User: Which surface of the bacterial addiction module antidote protein does this nanobody cover?

Target: MKHMTDYESDLHEWLKSPKNAAAYLNAVLEEGDKSAMLLALREVAQANGGMAAIAERSHVKRESLYQMLSKRGNPELTSLFNVLHGMGLTITIQPMQKVEA

Starting nanobody: EVQLVESGGGLVQPGGSLRLSCAASGFTLSVYALYWVRQAPGKGLEWVSEINPFTDNTKYPQSVRGRFTISRDNAKNTLYLQMNSLRPEDTAVYYCAKYSRAARARSHDFSLLVRGQGTLVTVSS

Modelled complex:
Amino acid sequence: MKHMTDYESDLHEWLKSPKNAAAYLNAVLEEGDKSAMLLALREVAQANGGMAAIAERSHVKRESLYQMLSKRGNPELTSLFNVLHGMGLTITIQPMQKVEA
Amino acid sequence: EVQLVESGGGLVQPGGSLRLSCAASGFTLSVYALYWVRQAPGKGLEWVSEINPFTDNTKYPQSVRGRFTISRDNAKNTLYLQMNSLRPEDTAVYYCAKYSRAARARSHDFSLLVRGQGTLVTVSS
Repeated sequence: MKHMTDYESDLHEWLKSPKNAAAYLNAVLEEGDKSAMLLALREVAQANGGMAAIAERSHVKRESLYQMLSKRGNPELTSLFNVLHGMGLTITIQPMQKVEA
Repeated sequence: EVQLVESGGGLVQPGGSLRLSCAASGFTLSVYALYWVRQAPGKGLEWVSEINPFTDNTKYPQSVRGRFTISRDNAKNTLYLQMNSLRPEDTAVYYCAKYSRAARARSHDFSLLVRGQGTLVTVSS
């Protein structure tokens, strides 16, 4: 029953590029689902050295990173910035392209 | 709001061709596995094509292999299905589809698909 699909395996490899990781996170953000975004951050972390490596680069305890990116997590804004910077990523704000019909 | 809008269906004679389009909005098409599925009159949904967003690998069942081609234009956020050598048994409502991120659903659970309203293709003499 638990079988990694071709999609999941290919996503893992694809996310090793920072450009691709940014595109993925931005695409997930468009959906407005916090749990989906936290999952996406975990996926990027796993593709880029694992949670332990990201925690080290982000200057957070590994346990804290797991908690803040868990399904029920709610990272503080500063923590999110630190995690993204540990992944080699940053946030930019853009105006909405279209008003939803 | 995620929307998928299919178009390009119509009446065509056997042996003919049609190109279906699917305009996507509310999500970035380039990071999802994308599908065309169809529903013939009185039948359930049948998978007819899939494209992997990361490798661009495509898959087709035997019934359409060699005749149908899925493609996409990420800049236009649009998915296509080119249908050639159409047969009467290809008559169906065609839907483009994806799984939601929350479902992360697997290819065989059609109940978890997000799909549009469909476009009718009728292949008849």

Expert: It covers a mostly helical patch of aromatic and aliphatic side chains bordered by acidic ones. All structures and binding effects here are computed, not measured. Numbering runs sequentially along each chain. Each mutant edits the template, the best nanobody so far, which only an improvement replaces.

User: What do Thr55Ser and Ser111Gly do?

Expert: Thr55 rests against target Asp10, while Ser111 has no steady partner. The pair is predicted to be neutral. Ser55 only grazes Asp10, suggesting that threonine's methyl group adds little.

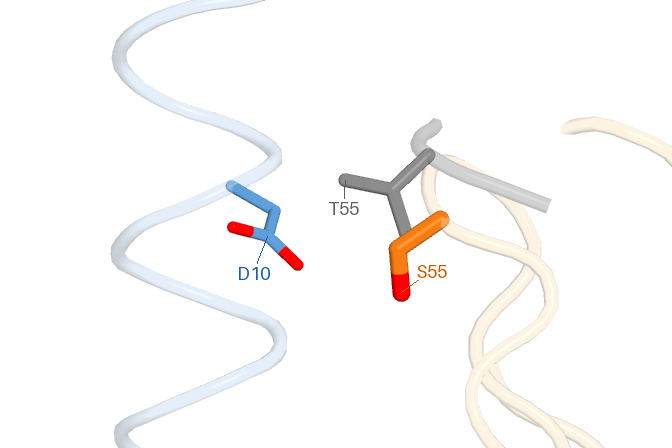
Thr55Ser beside target Asp10, with the old side chain gray, the new one orange and target residues blue. Only one of the repeated predictions is pictured each time, with dashes for its possible hydrogen bonds; the text counts only contacts that most of the models share.

User: And Ser30Glu with Val31Ala?

Expert: Ser30 makes no lasting contact. Val31 meets target Trp14, Tyr24 and Ala27, and its backbone hydrogen-bonds to Tyr7. The prediction is deleterious, with no reliable pose to show which edit matters.

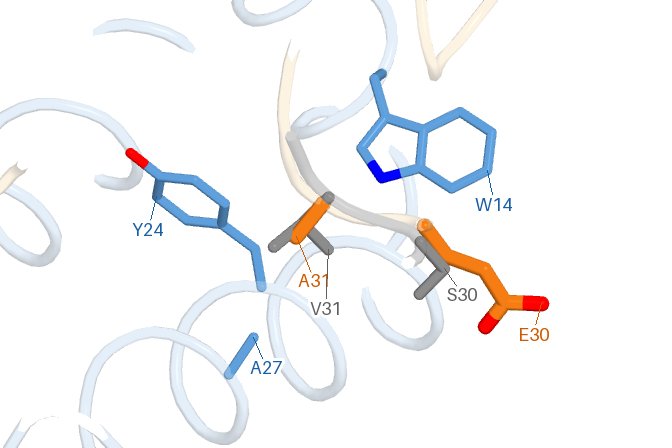
Val31Ala and Ser30Glu, with target Trp14, Tyr24 and Ala27.

User: What about Ala33Val and Asn52Val?

Expert: Ala33 touches target Tyr7, and Asn52 hydrogen-bonds to target Asp10. This mutant is predicted to be strongly deleterious. Its placement is uncertain, so crowding and a lost hydrogen bond are only possible explanations.

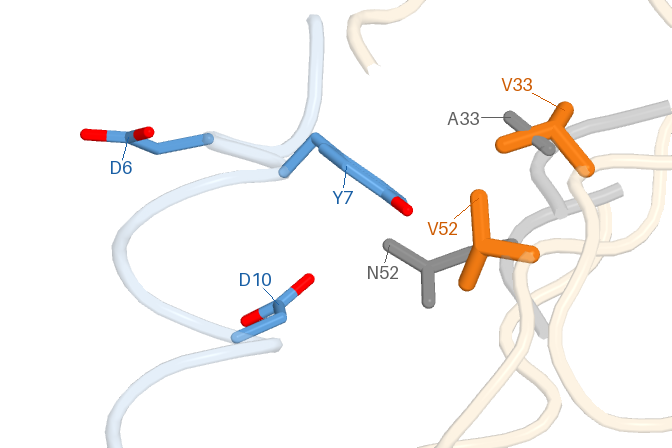
Asn52Val and Ala33Val, with target Asp6, Tyr7 and Asp10.

User: How do Phe27Val, Pro53Ser, Arg104Thr and Arg106Lys fare?

Expert: Phe27 grazes target Glu30, Pro53 touches target Tyr7, Arg104 forms salt bridges with target Glu8 and Glu43, and Arg106 lacks a partner. Together the edits are predicted to be neutral. Val27 gains a backbone hydrogen bond to target Glu30 and contact with Glu31, perhaps offsetting the contacts lost at 53 and 104.

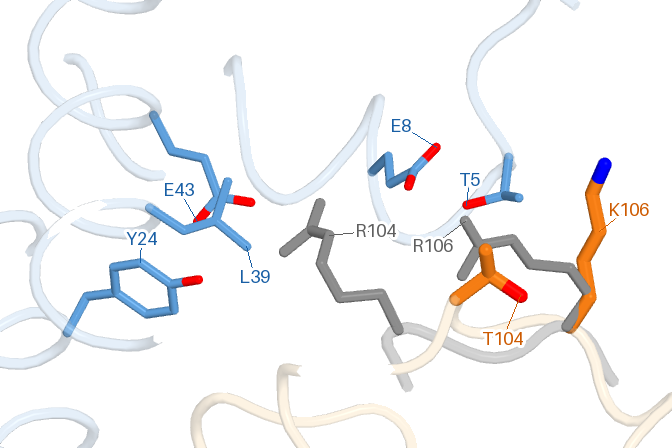
Arg104Thr and Arg106Lys, with target Glu8 and Glu43.

User: And Pro53Leu with Thr55Val?

Expert: These CDR2 residues lie against target Tyr7 and Asp10, respectively. The combination is predicted to be deleterious. No dependable pose emerges, so contacts cannot explain it.

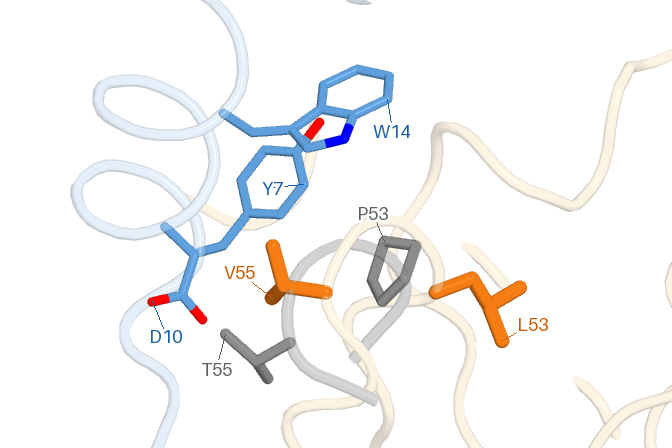
Thr55Val and Pro53Leu, with target Tyr7, Asp10 and Trp14.

User: What about Val31Ala, Asp56Gly, Arg101His and Leu113Ile?

Expert: Val31 sits on the aromatic patch, and Arg101 bonds to target Tyr24 and Glu43. The other two lack partners. The predicted effect is neutral. In a shifted pose, Ala31 loses most contact, but His101 meets target Tyr24, Val28 and Glu31. This and new contacts from binder Ala102 and Ala105 may compensate.

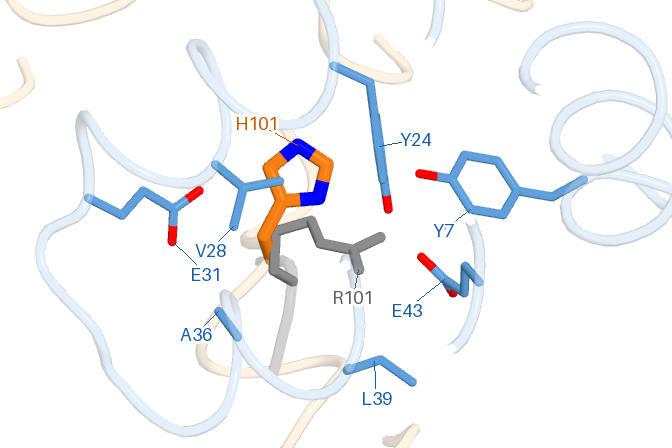
Arg101His, with target Tyr24, Val28, Glu31 and Glu43.

User: What happens with Ser100Arg and Ala105Ser?

Expert: Neither original CDR3 residue steadily touches the target. The pair is predicted to be beneficial, and this mutant becomes the template. Arg100 brushes target Glu31, and Ser105 meets target Glu8. The nanobody shifts, so its Glu50 hydrogen-bonds to target Thr5 and Tyr7 and its Trp47 reaches target His3, while its Thr28, Val31 and Lys59 lose polar bonds. The gain may come from this overall repositioning.

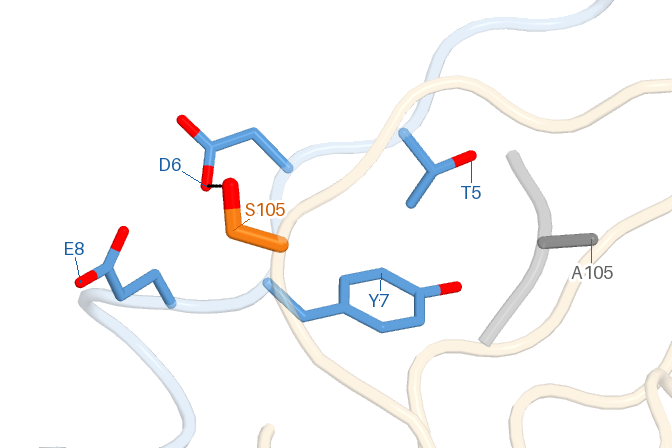
Ala105Ser near target Tyr7 and Glu8, with the old binder laid onto the new pose.

User: And Phe27Tyr with Phe54Met?

Expert: Phe27 skims target Glu30, while Phe54 nestles among target Tyr7, Asp10, Leu11 and Trp14. These edits are predicted to be deleterious. Met54 keeps the same neighbors and Tyr27 meets target Glu31, but the pose moves and binder Glu50 loses its hydrogen bonds. Flexible methionine may suit the aromatic patch less than a flat ring does.

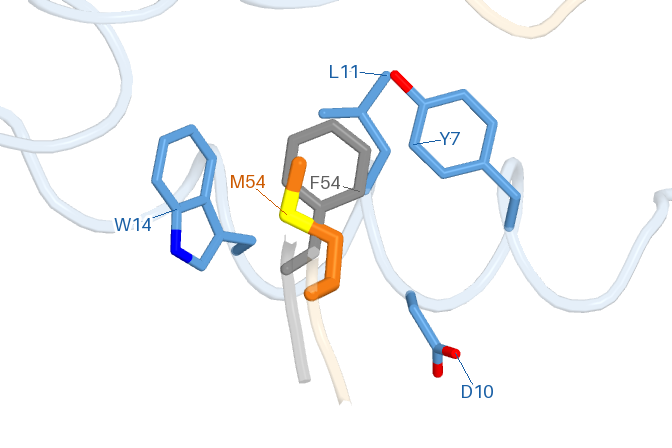
Phe54Met among target Tyr7, Asp10, Leu11 and Trp14.

User: What do Ser30Glu and Ala103Gly do?

Expert: Ser30 has no partner, and Ala103 touches target Tyr7. The prediction is beneficial, so both edits join the template. Binder Glu30 lies against target Trp14, Gly103 makes only glancing contacts, and binder Tyr32 settles against target Glu31. Glutamate's longer chain may add packing while glycine gives CDR3 room. Since Ser30Glu was also in a deleterious pair, context seems to matter.

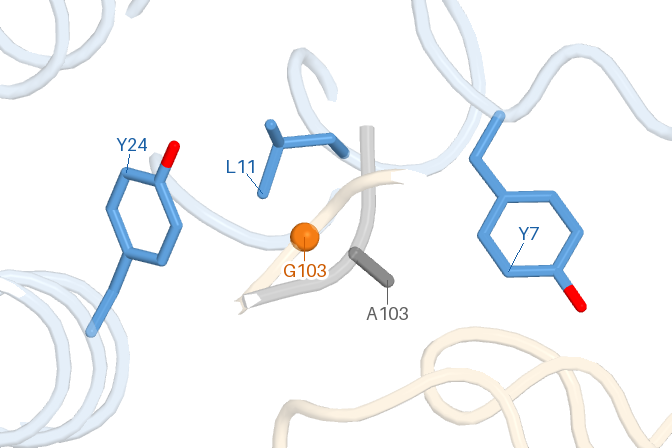
Ala103Gly, with target Tyr7, Leu11 and Tyr24.

User: How about Asn57Arg, Tyr99His, Leu112Ser and Leu113Ile?

Expert: None of the original four holds a target contact. The mutant is predicted to be beneficial and becomes the template. Only Arg57 reaches the target, forming a salt bridge with Asp10. That charge pairing is the likeliest cause, though no mutant isolates it.

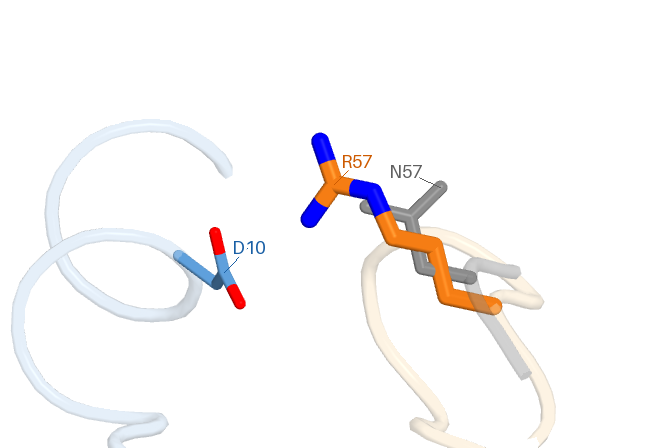
Asn57Arg beside target Asp10.

User: And Asn52Glu, Arg101His, Arg106Gly and His108Gly?

Expert: Asn52 touches target Tyr7 and bonds to Asp10, while Arg101 now forms salt bridges with target Glu31 and Asp33. Arg106 grazes target His3, and His108 has no partner. A strongly deleterious effect is predicted. His101 hydrogen-bonds to target Glu31 and the Gly106 backbone to His3, but both salt bridges vanish. Glu52 loses the Asp10 bond, plausibly because the two acids repel.

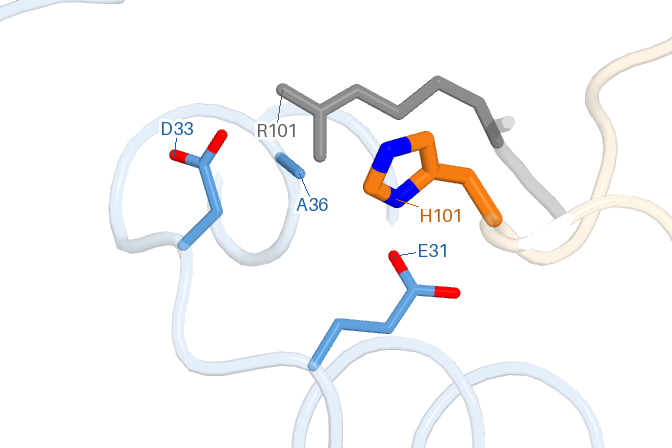
Arg101His, with target Glu31, Asp33 and Ala36.

User: What about Glu50Thr and Thr55Arg?

Expert: Glu50 hydrogen-bonds to target Tyr7, and Thr55 touches target Asp10. The pair is predicted to be strongly deleterious. Arg55 meets Asp10 without forming a salt bridge, while binder positions 33, 50 and 52 all lose contact with Tyr7. Loosening the hold on that ring probably contributes.

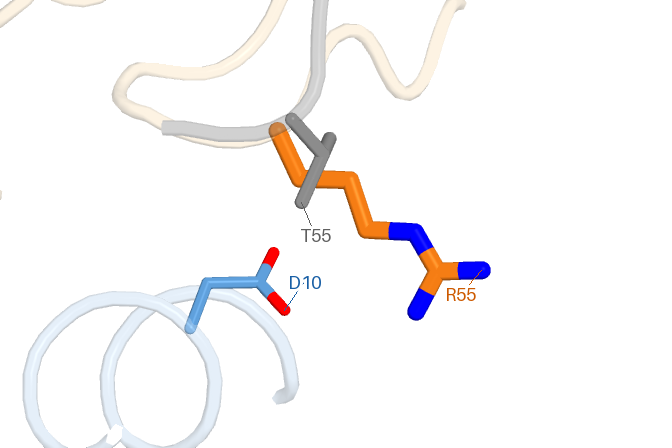
Thr55Arg beside target Asp10.

User: How do Tyr32Leu, Arg57Gln, Arg101Tyr and Gly103Ile fare?

Expert: Tyr32 hydrogen-bonds to target Glu31, the arginines pair with target Asp10, Glu31 and Asp33, and Gly103 skims the hydrophobic patch. The prediction is strongly deleterious. Tyr101 meets target Ala36, Ile103 meets target Leu11 and Tyr24, and binder Lys98 pairs with Glu31. These gains apparently cannot replace the polar bonds lost at 32, 57 and 101.

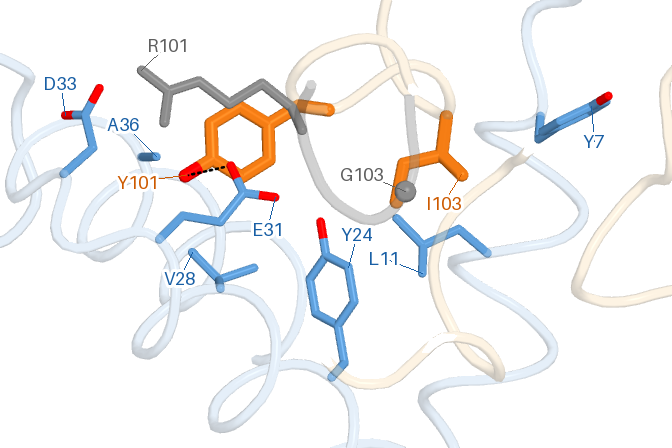
Arg101Tyr and Gly103Ile, with target Leu11, Tyr24, Glu31, Asp33 and Ala36.

User: And Phe54Trp, Arg100Tyr, Arg101Leu and His108Tyr?

Expert: Phe54 occupies the aromatic patch, Arg100 brushes target Glu31, Arg101 bridges target Glu31 and Asp33, and His108 lacks a partner. This set is predicted to be strongly deleterious. Trp54 adds contact with target Tyr24 and Tyr108 engages target His3, but binder positions 101 and 104 lose their salt bridges, which likely outweighs the extra packing.

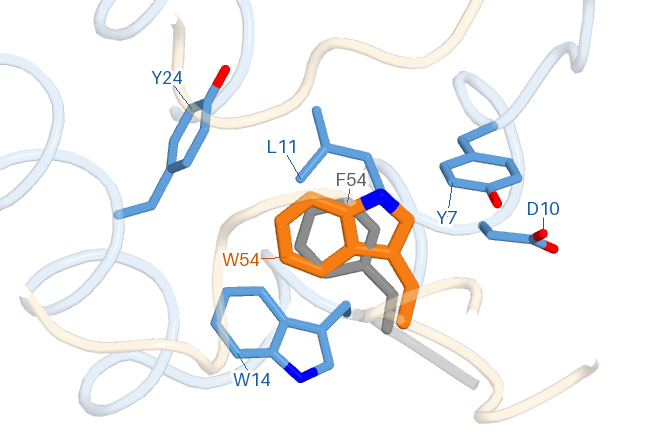
Phe54Trp among target Tyr7, Asp10, Leu11, Trp14 and Tyr24.

User: What happens with Asn52Phe and Arg57Tyr?

Expert: Both original residues bond to target Asp10, and Asn52 also touches Tyr7. The predicted effect is strongly deleterious. The pose shifts, leaving Phe52 against target Tyr7 and Tyr57 against target His3. Neither bonds to Asp10, suggesting that aromatic bulk poorly replaces this acid's polar partners.

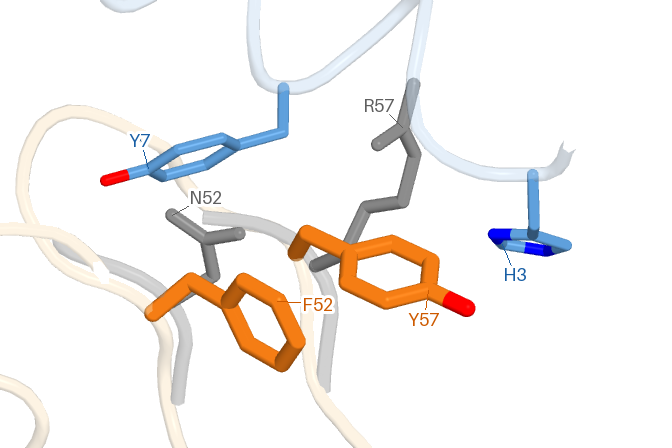
Arg57Tyr and Asn52Phe near target His3 and Tyr7, with the old binder laid onto the new pose.

User: What about Tyr32His and Arg101Thr?

Expert: Both originals engage target Glu31, and Arg101 also reaches Asp33. The mutant is predicted to be strongly deleterious. His32 keeps a hydrogen bond to Glu31 as the pose moves, but Thr101 disengages. Losing Arg101 again looks costly, although an edit there was tolerated in the starting design, where its partners differed.

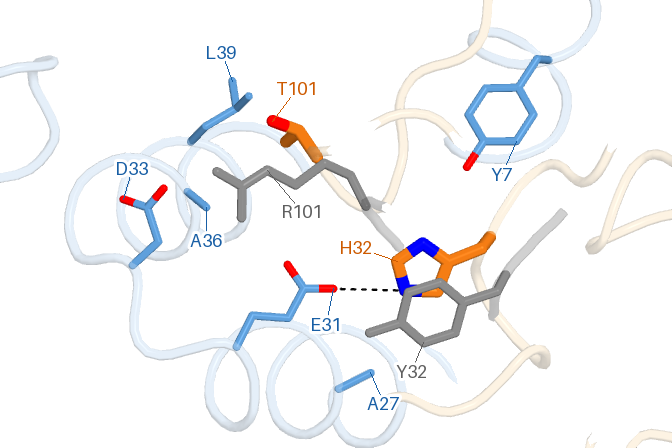
Arg101Thr and Tyr32His, with target Glu31 and Asp33.

User: And Ala102Pro with Ser105Ala?

Expert: Ala102 touches target Tyr24 and makes a backbone hydrogen bond to Glu31, while Ser105 now rests on target Tyr7. These edits are predicted to be deleterious. Pro102 spreads across target Tyr24, Ala27, Val28 and Glu31, and Ala105 meets target Met4 and Tyr7. Proline has no backbone NH to donate, however, and the missing bond may explain the decline.

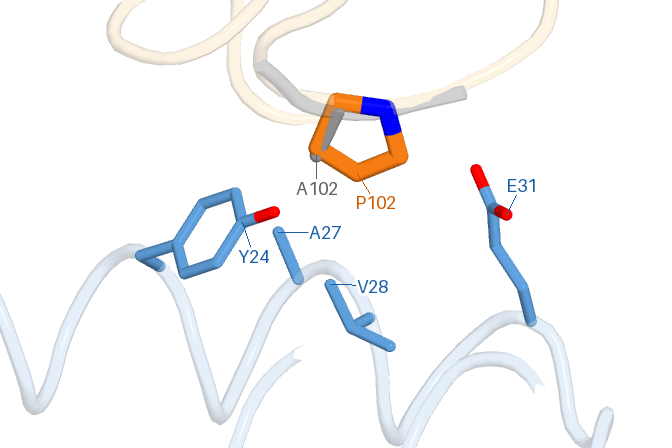
Ala102Pro, with target Tyr24, Ala27, Val28 and Glu31.

User: What do Tyr32Glu and Arg106Asn do?

Expert: Tyr32 lies against target Glu31 and hydrogen-bonds to it, while Arg106 grazes target His3. The prediction is strongly deleterious. Asn106 merely brushes target Met4, and Glu32 puts a negative charge beside Glu31. Repulsion probably drives the accompanying shift, in which binder Glu50 and Asn52 lose contacts with target Tyr7.

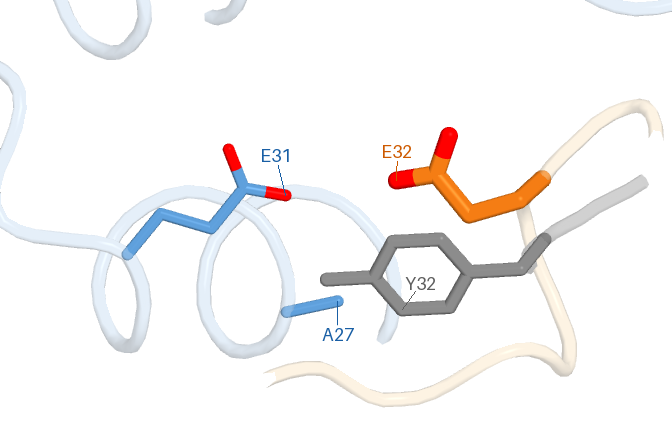
Tyr32Glu, with target Ala27 and Glu31.

User: Which design comes out best, and what does this target want?

Expert: The best design carries Ser30Glu, Asn57Arg, Tyr99His, Ser100Arg, Ala103Gly, Ala105Ser, Leu112Ser and Leu113Ile. It is predicted to bind far better than the start, with a confidently modelled interface.

Its sequence: EVQLVESGGGLVQPGGSLRLSCAASGFTLEVYALYWVRQAPGKGLEWVSEINPFTDRTKYPQSVRGRFTISRDNAKNTLYLQMNSLRPEDTAVYYCAKHRRAGRSRSHDFSSIVRGQGTLVTVSS

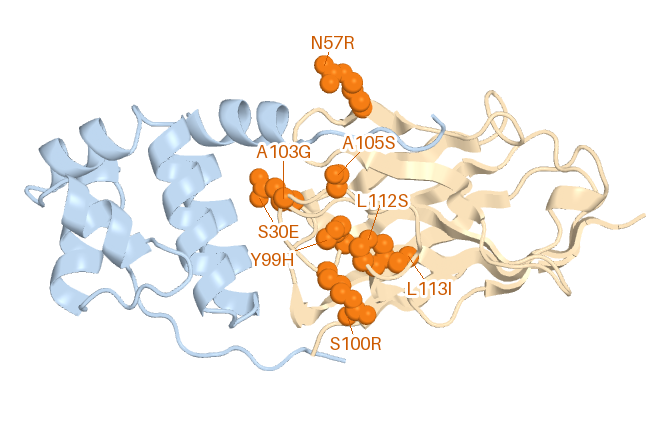
The final complex, with the target pale blue, the binder pale orange and side chains that differ from the start as orange spheres.

The predictions favor covering the target's Tyr7, Leu11, Trp14 and Tyr24 patch with an aromatic ring at binder position 54 and compact residues such as Val31, Ala33 and Ala102. Binder Glu30 adds packing against Trp14, and binder Glu50 hydrogen-bonds to Tyr7.

Around that patch, they favor positive charges and hydrogen-bond donors facing the acids: Asn52 and Arg57 for target Asp10, Tyr32 and the Ala102 backbone for target Glu31, and Arg101 for target Glu31 and Asp33. Binder Arg104 pairs with target Glu43, though one neutral mutant did without it.

Because the edits came in groups, individual roles remain inferences. The predictions argue against acids at binder positions 32 or 52, proline at 102, and trading these polar bonds for hydrophobic bulk.